Mutating a minibinder against FliW

The target was FliW, a flagellar assembly factor from Acidaminobacter. The site on it was made largely of loops and helical segments, with a few strand residues, and it mixed aromatic, aliphatic and acidic side chains.

The target sequence, possibly a single domain, was: MTLVPDELINQTELPGELYFPEGLPGFEDCRHYKLQPVEDMPFYSMICEENEAVGFIVTSPWFWIQGFEVELPDDVCEKIGITSPEEAEVLAIVTVRDPLDASTMNLAAPVAVSLKRRQAAQVVLTSPEWSTRVPLKGEGVAASVGLG

The starting design, a 65-residue minibinder, was: MRFPGDLPPTERQRRRFERILYRLADKLPDPAAARARLDRLLRAGELSYHEIFFRFLDAYEASRR

Computed backbone of the complex, before any changes:
């Protein structure tokens, strides 16, 4: 009889501590982050544990774009311990604007997360199908069409 | 490793996305009615998550005027 320990242990919640073995570009000395949900919003704050002046807002691209797909390099997956898509998360750093639907996300350099190992890396894609400034509300923000 | 773009989100992602939407619905003046509407929209499957999100966010912001 298999108990349901995986449901308790593998309630692989996105919030919590993340370790970036190589940090983030431009912030290589910041490696420990705390990821916390932004209440009532499809965002998380990602704040450096030892320097609260360094922080980011992130989101899951699949919330915004149904056709989003990405291929993570095998060496990145091995480095941070991703063995299957079910154990991983892919996030995009958000540039927040007012109004919110003017915000954009960076899909050219997503953040890959191993949920089990709590390790992460920003991955600069070599053939990005998406720009660094993809609108969160494509139809509304894309009034001028061809923003991408 | 490939994350497919033409399939529904993983069950974990789906539960997380729905949790976000239900929390927003709970902030509306009539949470029970809001949850019932959200249930119907999710069951129908005709709107994307962001379309539902902005509808409920607009309602929330209107309720705060």
């Amino acid at each position: 009889m298999t108990l349901v320990p995986d449901e308790l242990i593998n309630q692989t919640e996105l919030p919590g501590e993340l370790y970036f073995p190589e940090g983030l570009p431009g912030f290589e000395d910041c490696r420990h982050y705390k990821l916390q949900p932004v209440e009532d919003m499809p965002f998380y704050s990602m704040i450096c544990e030892e320097n609260e002046a360094v922080g980011f807002i992130v989101t899951s691209p699949w919330f915004w774009i149904q056709g989003f797909e990405v291929e993570l390099p095998d060496d990145v997956c091995e480095k941070i311990g991703i063995t299957s898509p079910e154990e991983a998360e892919v996030l995009a750093i958000v540039t927040v604007r007012d109004p919110l639907d003017a915000s954009t996300m960076n899909l050219a350099a997503p953040v890959a997360v191993s949920l089990k190992r709590r390790q992460a890396a920003q991955v600069v894609l070599t053939s990005p199908e998406w720009s660094t400034r993809v609108p969160l509300k494509g139809e509304g923000v894309a009034a001028s069409v061809g923003l991408g | 490793m490939r994350f497919p773009g033409d399939l529904p989100p993983t069950e974990r992602q789906r539960r997380r996305f729905e949790r976000i939407l239900y929390r927003l619905a709970d902030k509306l003046p009539d949470p029970a009615a809001a949850r019932a509407r959200l249930d119907r929209l999710l069951r129908a499957g005709e709107l994307s998550y962001h379309e539902i999100f902005f509808r409920f966010l607009d309602a929330y912001e209107a309720s705060r005027r």

All the structures and binding effects here were computed, and none was measured. Each variant carried two binder mutations and was compared with the running best, which was replaced only when a variant improved on it.

The first variant was F17L+F53Y. Binder F17 lay against target S60, W62 and F63, and binder F53 against target M41, P42, F63, W64 and L100. The pair was predicted to destabilize the complex. No reliable pose emerged, but either losing a ring or burying a hydroxyl might have hurt.

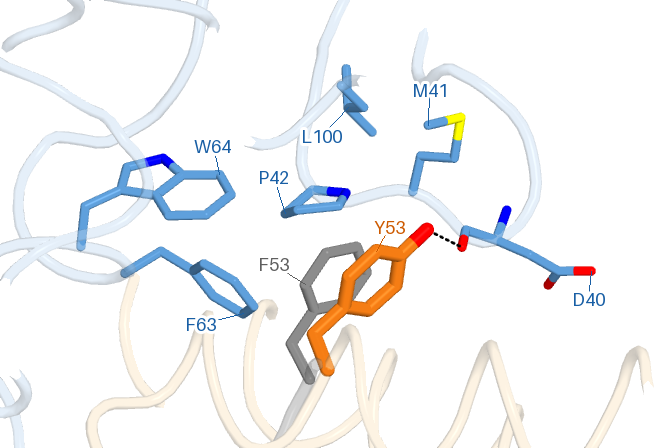
F53Y is shown near target M41, F63 and W64, with the old side chain gray, the new one orange and target residues blue. The close-ups each come from a single predicted structure, whose polar contacts are dashed; the text goes by what most predictions agree on, which may be fewer bonds.

Next came F3I+Q13R. Binder F3, in the opening loop, sat among target W62, V70, L72, P85, A88 and V90, while binder Q13 hydrogen-bonded to target E89. Predicted stability was about the same. Isoleucine lost target A88 and V90, and arginine formed a salt bridge with target E89, so loss and gain may have cancelled.

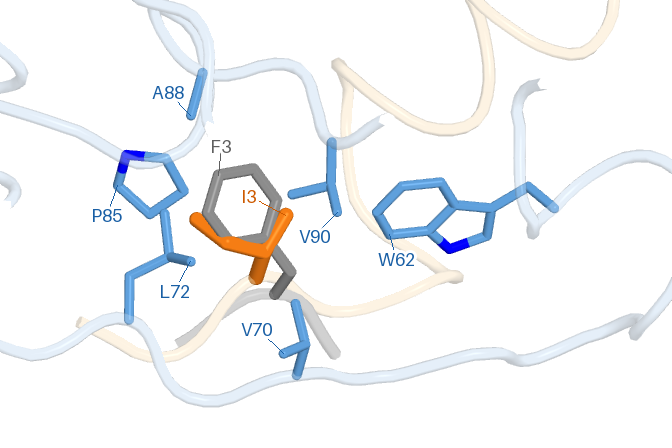
F3I is shown among target W62, V70, L72 and P85.

In M1L+F17Y, the original methionine touched target I82 through P85, and the phenylalanine met target W62 and F63. The variant was less likely to bind, by the model. Its placement was uncertain, and neither leucine's branching nor tyrosine's hydroxyl could be singled out.

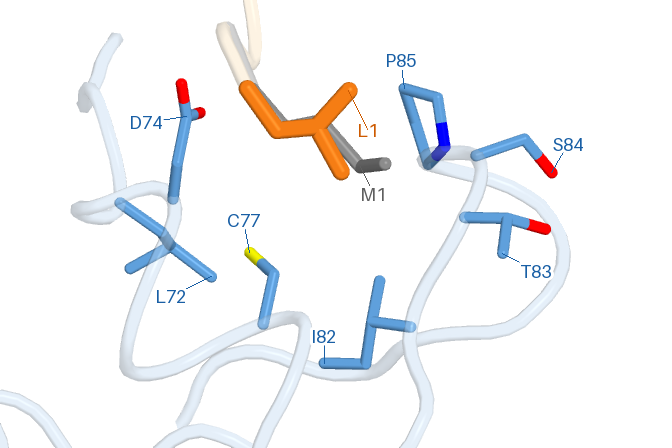
M1L is shown beside target L72, I82 and P85.

S48L+F53D changed a loop serine touching target Q66 and the third helix's ring against target M41, P42 and F63. This was predicted to destabilize the complex severely. There was no trustworthy pose, though a charged aspartate would plausibly be costly in that greasy patch.

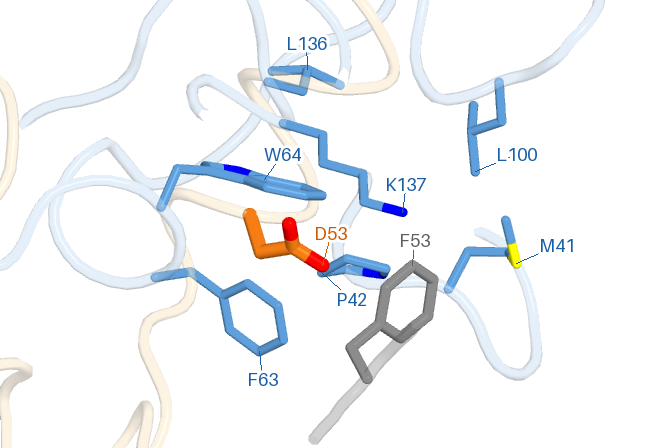
F53D is laid onto the earlier pose, near target M41, P42 and F63.

T10I+K27M replaced a loop threonine that grazed target E86 and a first-helix lysine salt-bridged to target D40. By the model, binding became less likely. The new contacts were unresolved, but methionine cannot form that salt bridge, which may have contributed.

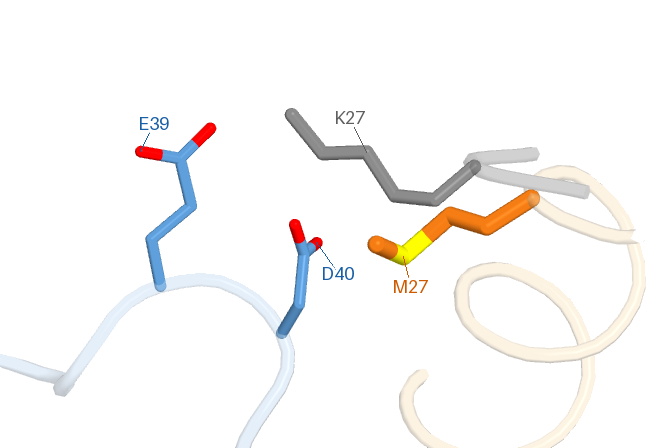
K27M is shown near target E39 and D40.

I20A+F53Y altered two residues that met target M41 and P42 from separate helices. The model made this variant far less likely to bind, and could not place it reliably. Alanine probably left hydrophobic surface uncovered, although the tyrosine could have shared the blame.

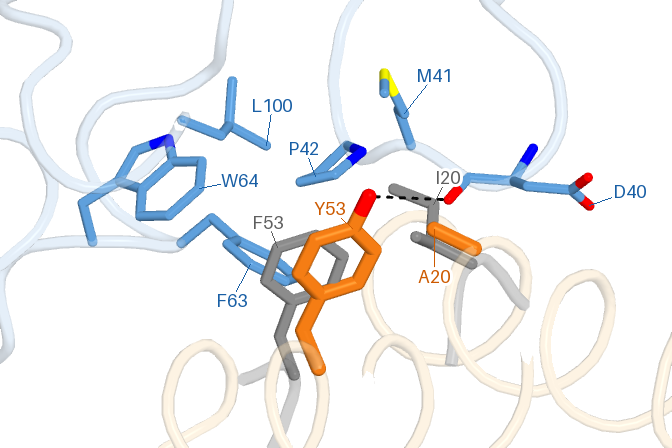
I20A and F53Y are shown around target M41, P42 and F63.

With R2S+F54L, the old arginine paired with target E69, and the old ring, on the third helix, rested on target W64, D101 and K137. The prediction was a destabilized complex. Without a dependable structure, the lost charge and the lost ring both remained possible causes.

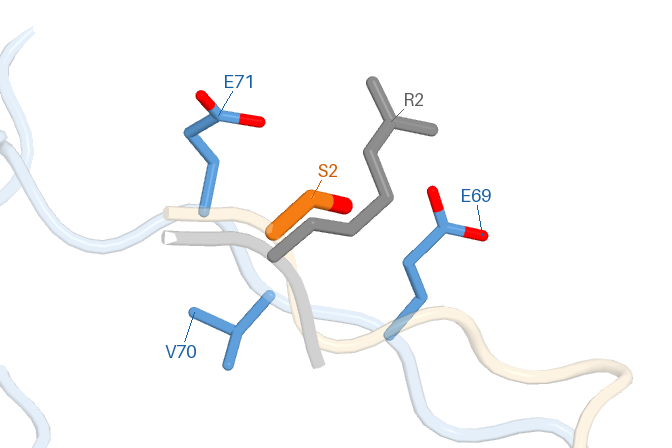
R2S is shown beside target E69, V70 and E71.

Y49Q+F54L repeated that leucine and replaced a tyrosine lying on target F63. Binding was much less likely, by the model. No pose was convincing, but the steeper drop with the same leucine suggested that binder Y49 supplied useful packing.

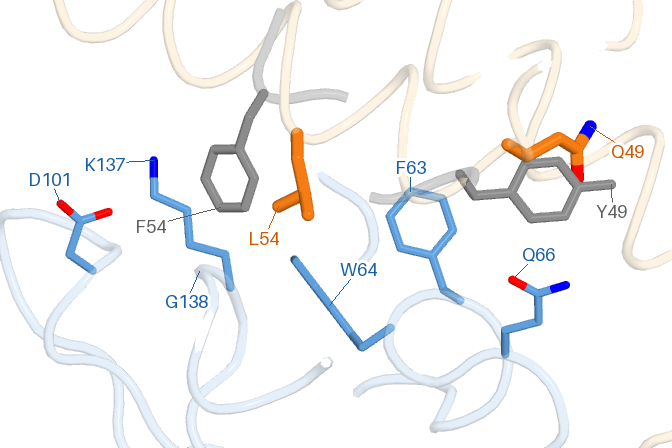
Y49Q and F54L are shown with target F63, W64, D101 and K137.

F17Q+F53A removed two rings that both touched target F63. Together the mutations were predicted to destabilize the complex greatly. The geometry was uncertain, but a polar amide and a methyl group would be poor cover for an aromatic surface.

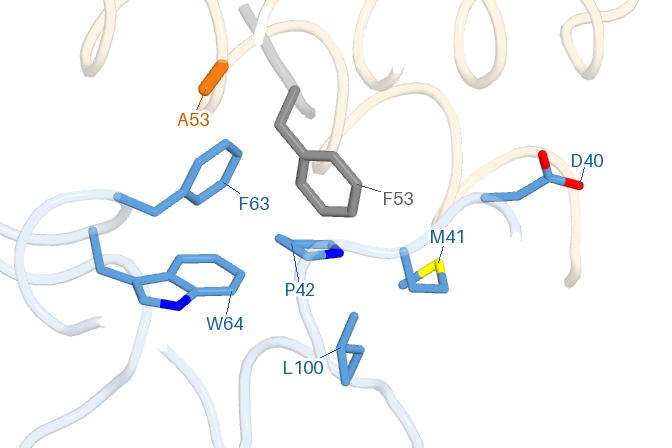
F53A is shown near target M41, P42, F63 and W64.

G5S+I20L changed a loop glycine skimming target G67 through E69 and the isoleucine on target M41 and P42. This pair was predicted to stabilize the complex, and it became the running best. Serine only brushed target V70, while leucine kept the old contacts and added target D40 and F63. Leucine's shape may have fitted better, though it was not tested alone. Nearby, binder F54 took over from binder F53 in touching target L100.

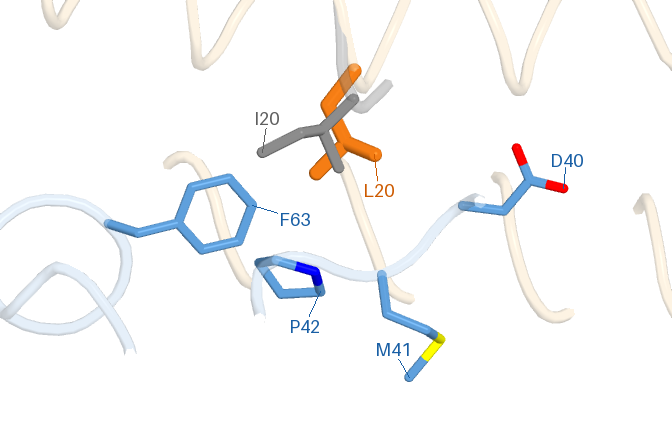
I20L is shown against target D40, M41, P42 and F63.

Q13I+L20Y replaced that new leucine and a glutamine now only loosely touching target S60, W62 and E89. The variant was less likely to bind, by the model. Isoleucine lay against target E89, and tyrosine kept target M41, P42 and F63 but lost D40. A nonpolar group beside an acid, or an oversized ring, might explain the decline.

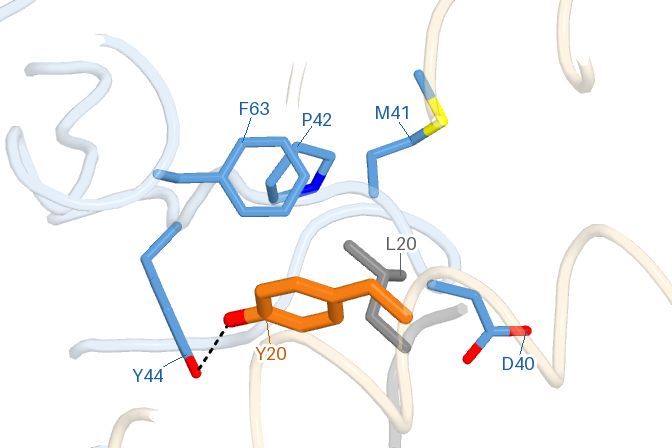
L20Y is shown with target M41, P42, Y44 and F63.

Q13M+F53V changed the same glutamine and the ring covering target M41, P42 and F63. A large destabilization was predicted. The model settled on no firm pose, but valine was perhaps too short to fill the ring's place.

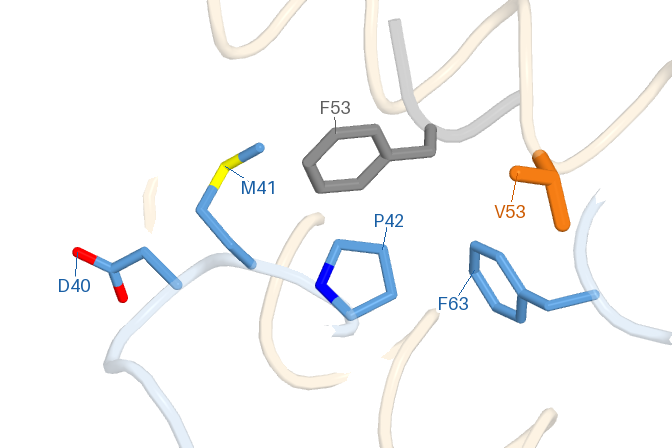
F53V is shown near target M41, P42 and F63.

F17V+L20I altered first-helix neighbours that shared target F63. By the model, this variant was far less likely to bind. Its contacts could not be trusted, but both replacements branch near the backbone, which may have compromised the helix and its reach toward the target.

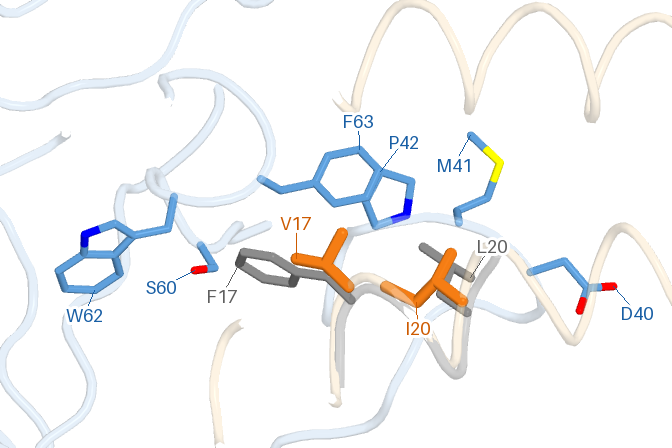
F17V and L20I are shown with target M41, P42, W62 and F63.

D6R+P9L changed two opening-loop residues that had no consistent target contact. The pair was predicted to stabilize the complex greatly and was carried forward. The pose shifted, with arginine salt-bridging target E69 and leucine resting on target W62. Binder L7 also gained a backbone hydrogen bond with target V70 and packing against target V70 and L72. The benefit could have come from either side chain or from the rearranged loop.

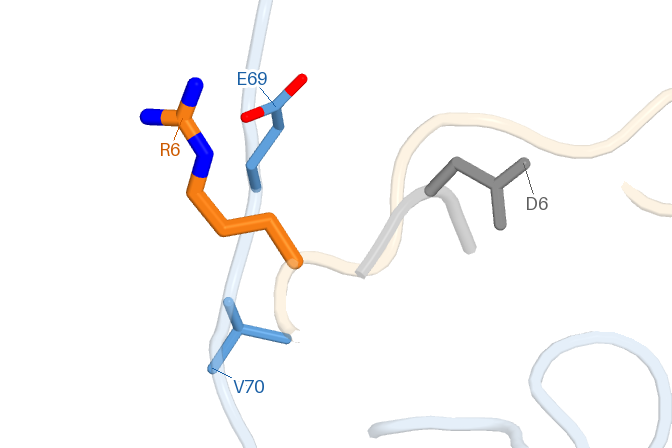
D6R is shown near target E69 and V70, with the old binder laid onto the new pose.

In S5R+E46T, the serine lay on target E71, and the loop glutamate hardly reached target Q66. The modelled likelihood of binding was essentially unchanged, so the running best stood. Arginine added a salt bridge to target E71, while threonine stayed marginal. Perhaps competition from water left the new charge pair worth little.

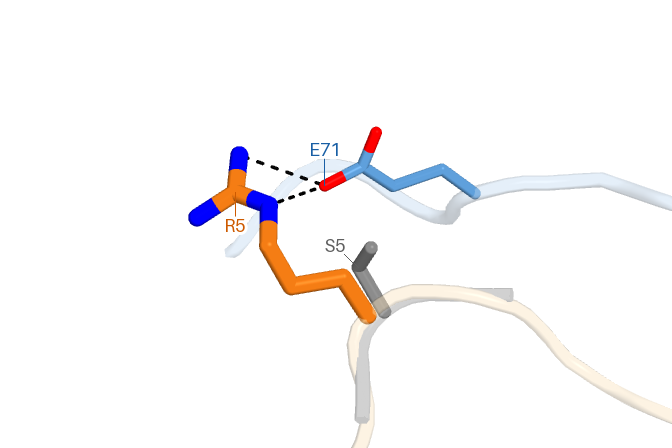
S5R is shown beside target E71.

L9V+E51P replaced the leucine on target W62 and a third-helix glutamate grazing target V141. These mutations were predicted to destabilize the complex. Valine still touched target W62, and hydrogen bonds appeared elsewhere, so the contacts did not explain the result. Proline may have strained the helix.

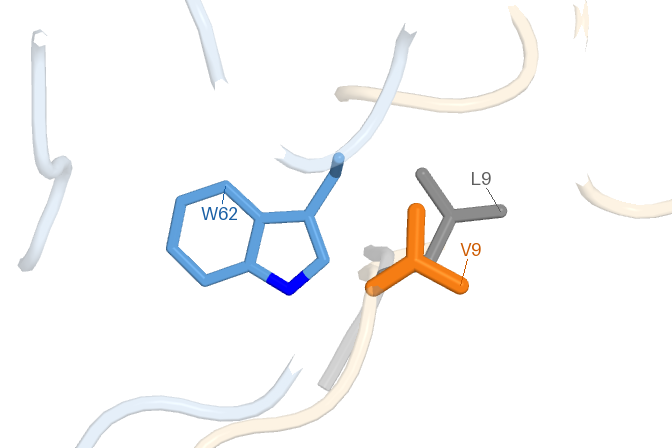
L9V is shown against target W62.

L7R+E51V changed that glutamate again, along with the leucine lying among target V70, L72 and P85. Binding became far less likely, by the model. The pose moved, arginine merely brushed target W62, and valine found no steady partner. Losing the leucine's packing and backbone hydrogen bond seemed the likelier cause.

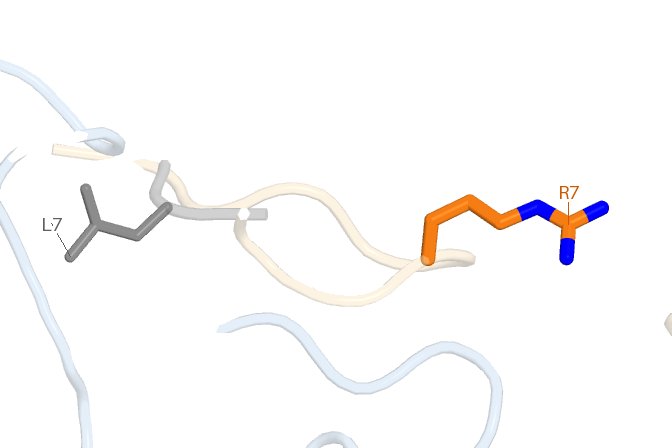
L7R is shown with the old binder laid onto the new pose.

L47E+H50G replaced a loop leucine just reaching target Q66 and a third-helix histidine that touched and hydrogen-bonded to target F63, W64 and K137. This variant was more likely to bind, by the model, and became the running best. Glutamate made a backbone hydrogen bond to target Q66, and glycine kept the backbone bond to target F63. Binder S48 and Y49 gained bonds to the backbone of target W64 and F63, respectively. Removing bulk may have let the segment settle closer, although neither mutation was isolated.

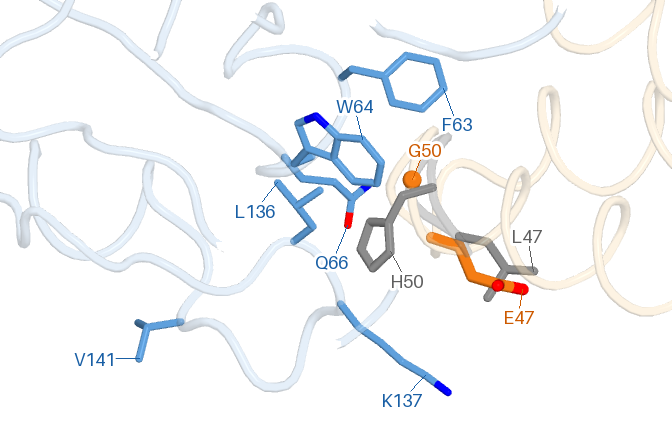
L47E and H50G are shown with target F63, W64, Q66 and K137.

R12K+R16K replaced two first-helix arginines salt-bridged to target E89. The first also hydrogen-bonded to the backbone of target E86 and A88, and the second to target Y44. Predicted stability hardly moved, and the pair was not kept. Both bridges disappeared, while binder K12 bonded to target T12. The contacts did not explain this tolerance, though retaining positive charge may have been enough.

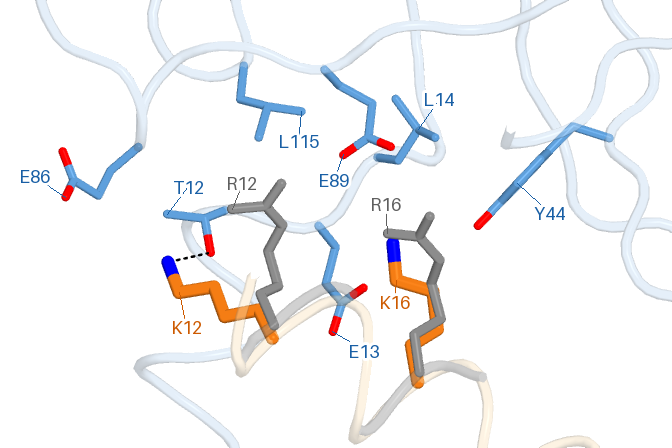
R12K and R16K are shown near target T12, Y44, E86 and E89.

The overall best was therefore G5S+D6R+P9L+I20L+L47E+H50G. It was far more likely to bind than the start, by the model, and its interface was predicted with confidence.

Its sequence was: MRFPSRLPLTERQRRRFERLLYRLADKLPDPAAARARLDRLLRAGEESYGEIFFRFLDAYEASRR

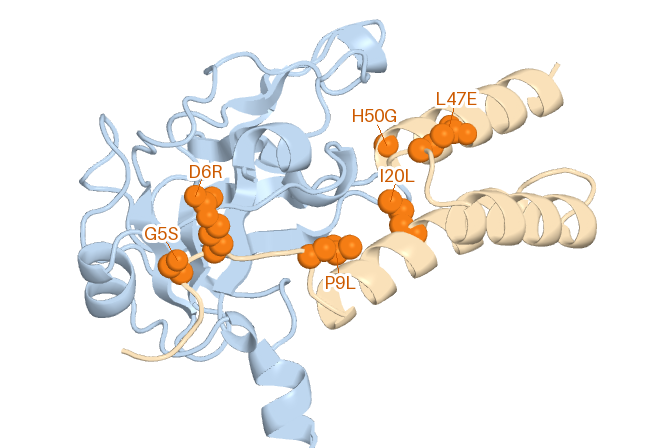
The whole final complex is shown with the target pale blue, the binder pale orange and side chains that differ from the start as orange spheres.

So what did FliW want from a binder? The predictions favored hydrophobic cover over target M41, P42 and W62 through W64, supplied by aromatic binder residues F17, Y49, F53 and F54 and by leucine at binder position 20. In the opening loop, they favored binder L7 against target V70 and L72, and binder L9 against target W62. Glycine at binder position 50, together with E47, suited a run of backbone hydrogen bonds along target F63, W64 and Q66.

Around this core, binder R6, R12, R16, R23 and K27 faced the target acids E69, E89 and D40, although an extra salt bridge did not guarantee a predicted gain. The predictions disfavored variants that shrank the core rings or made them more polar, put a charge at binder position 7, or placed proline at binder position 51. Because the mutations came in pairs, each of these single-position preferences remained an inference.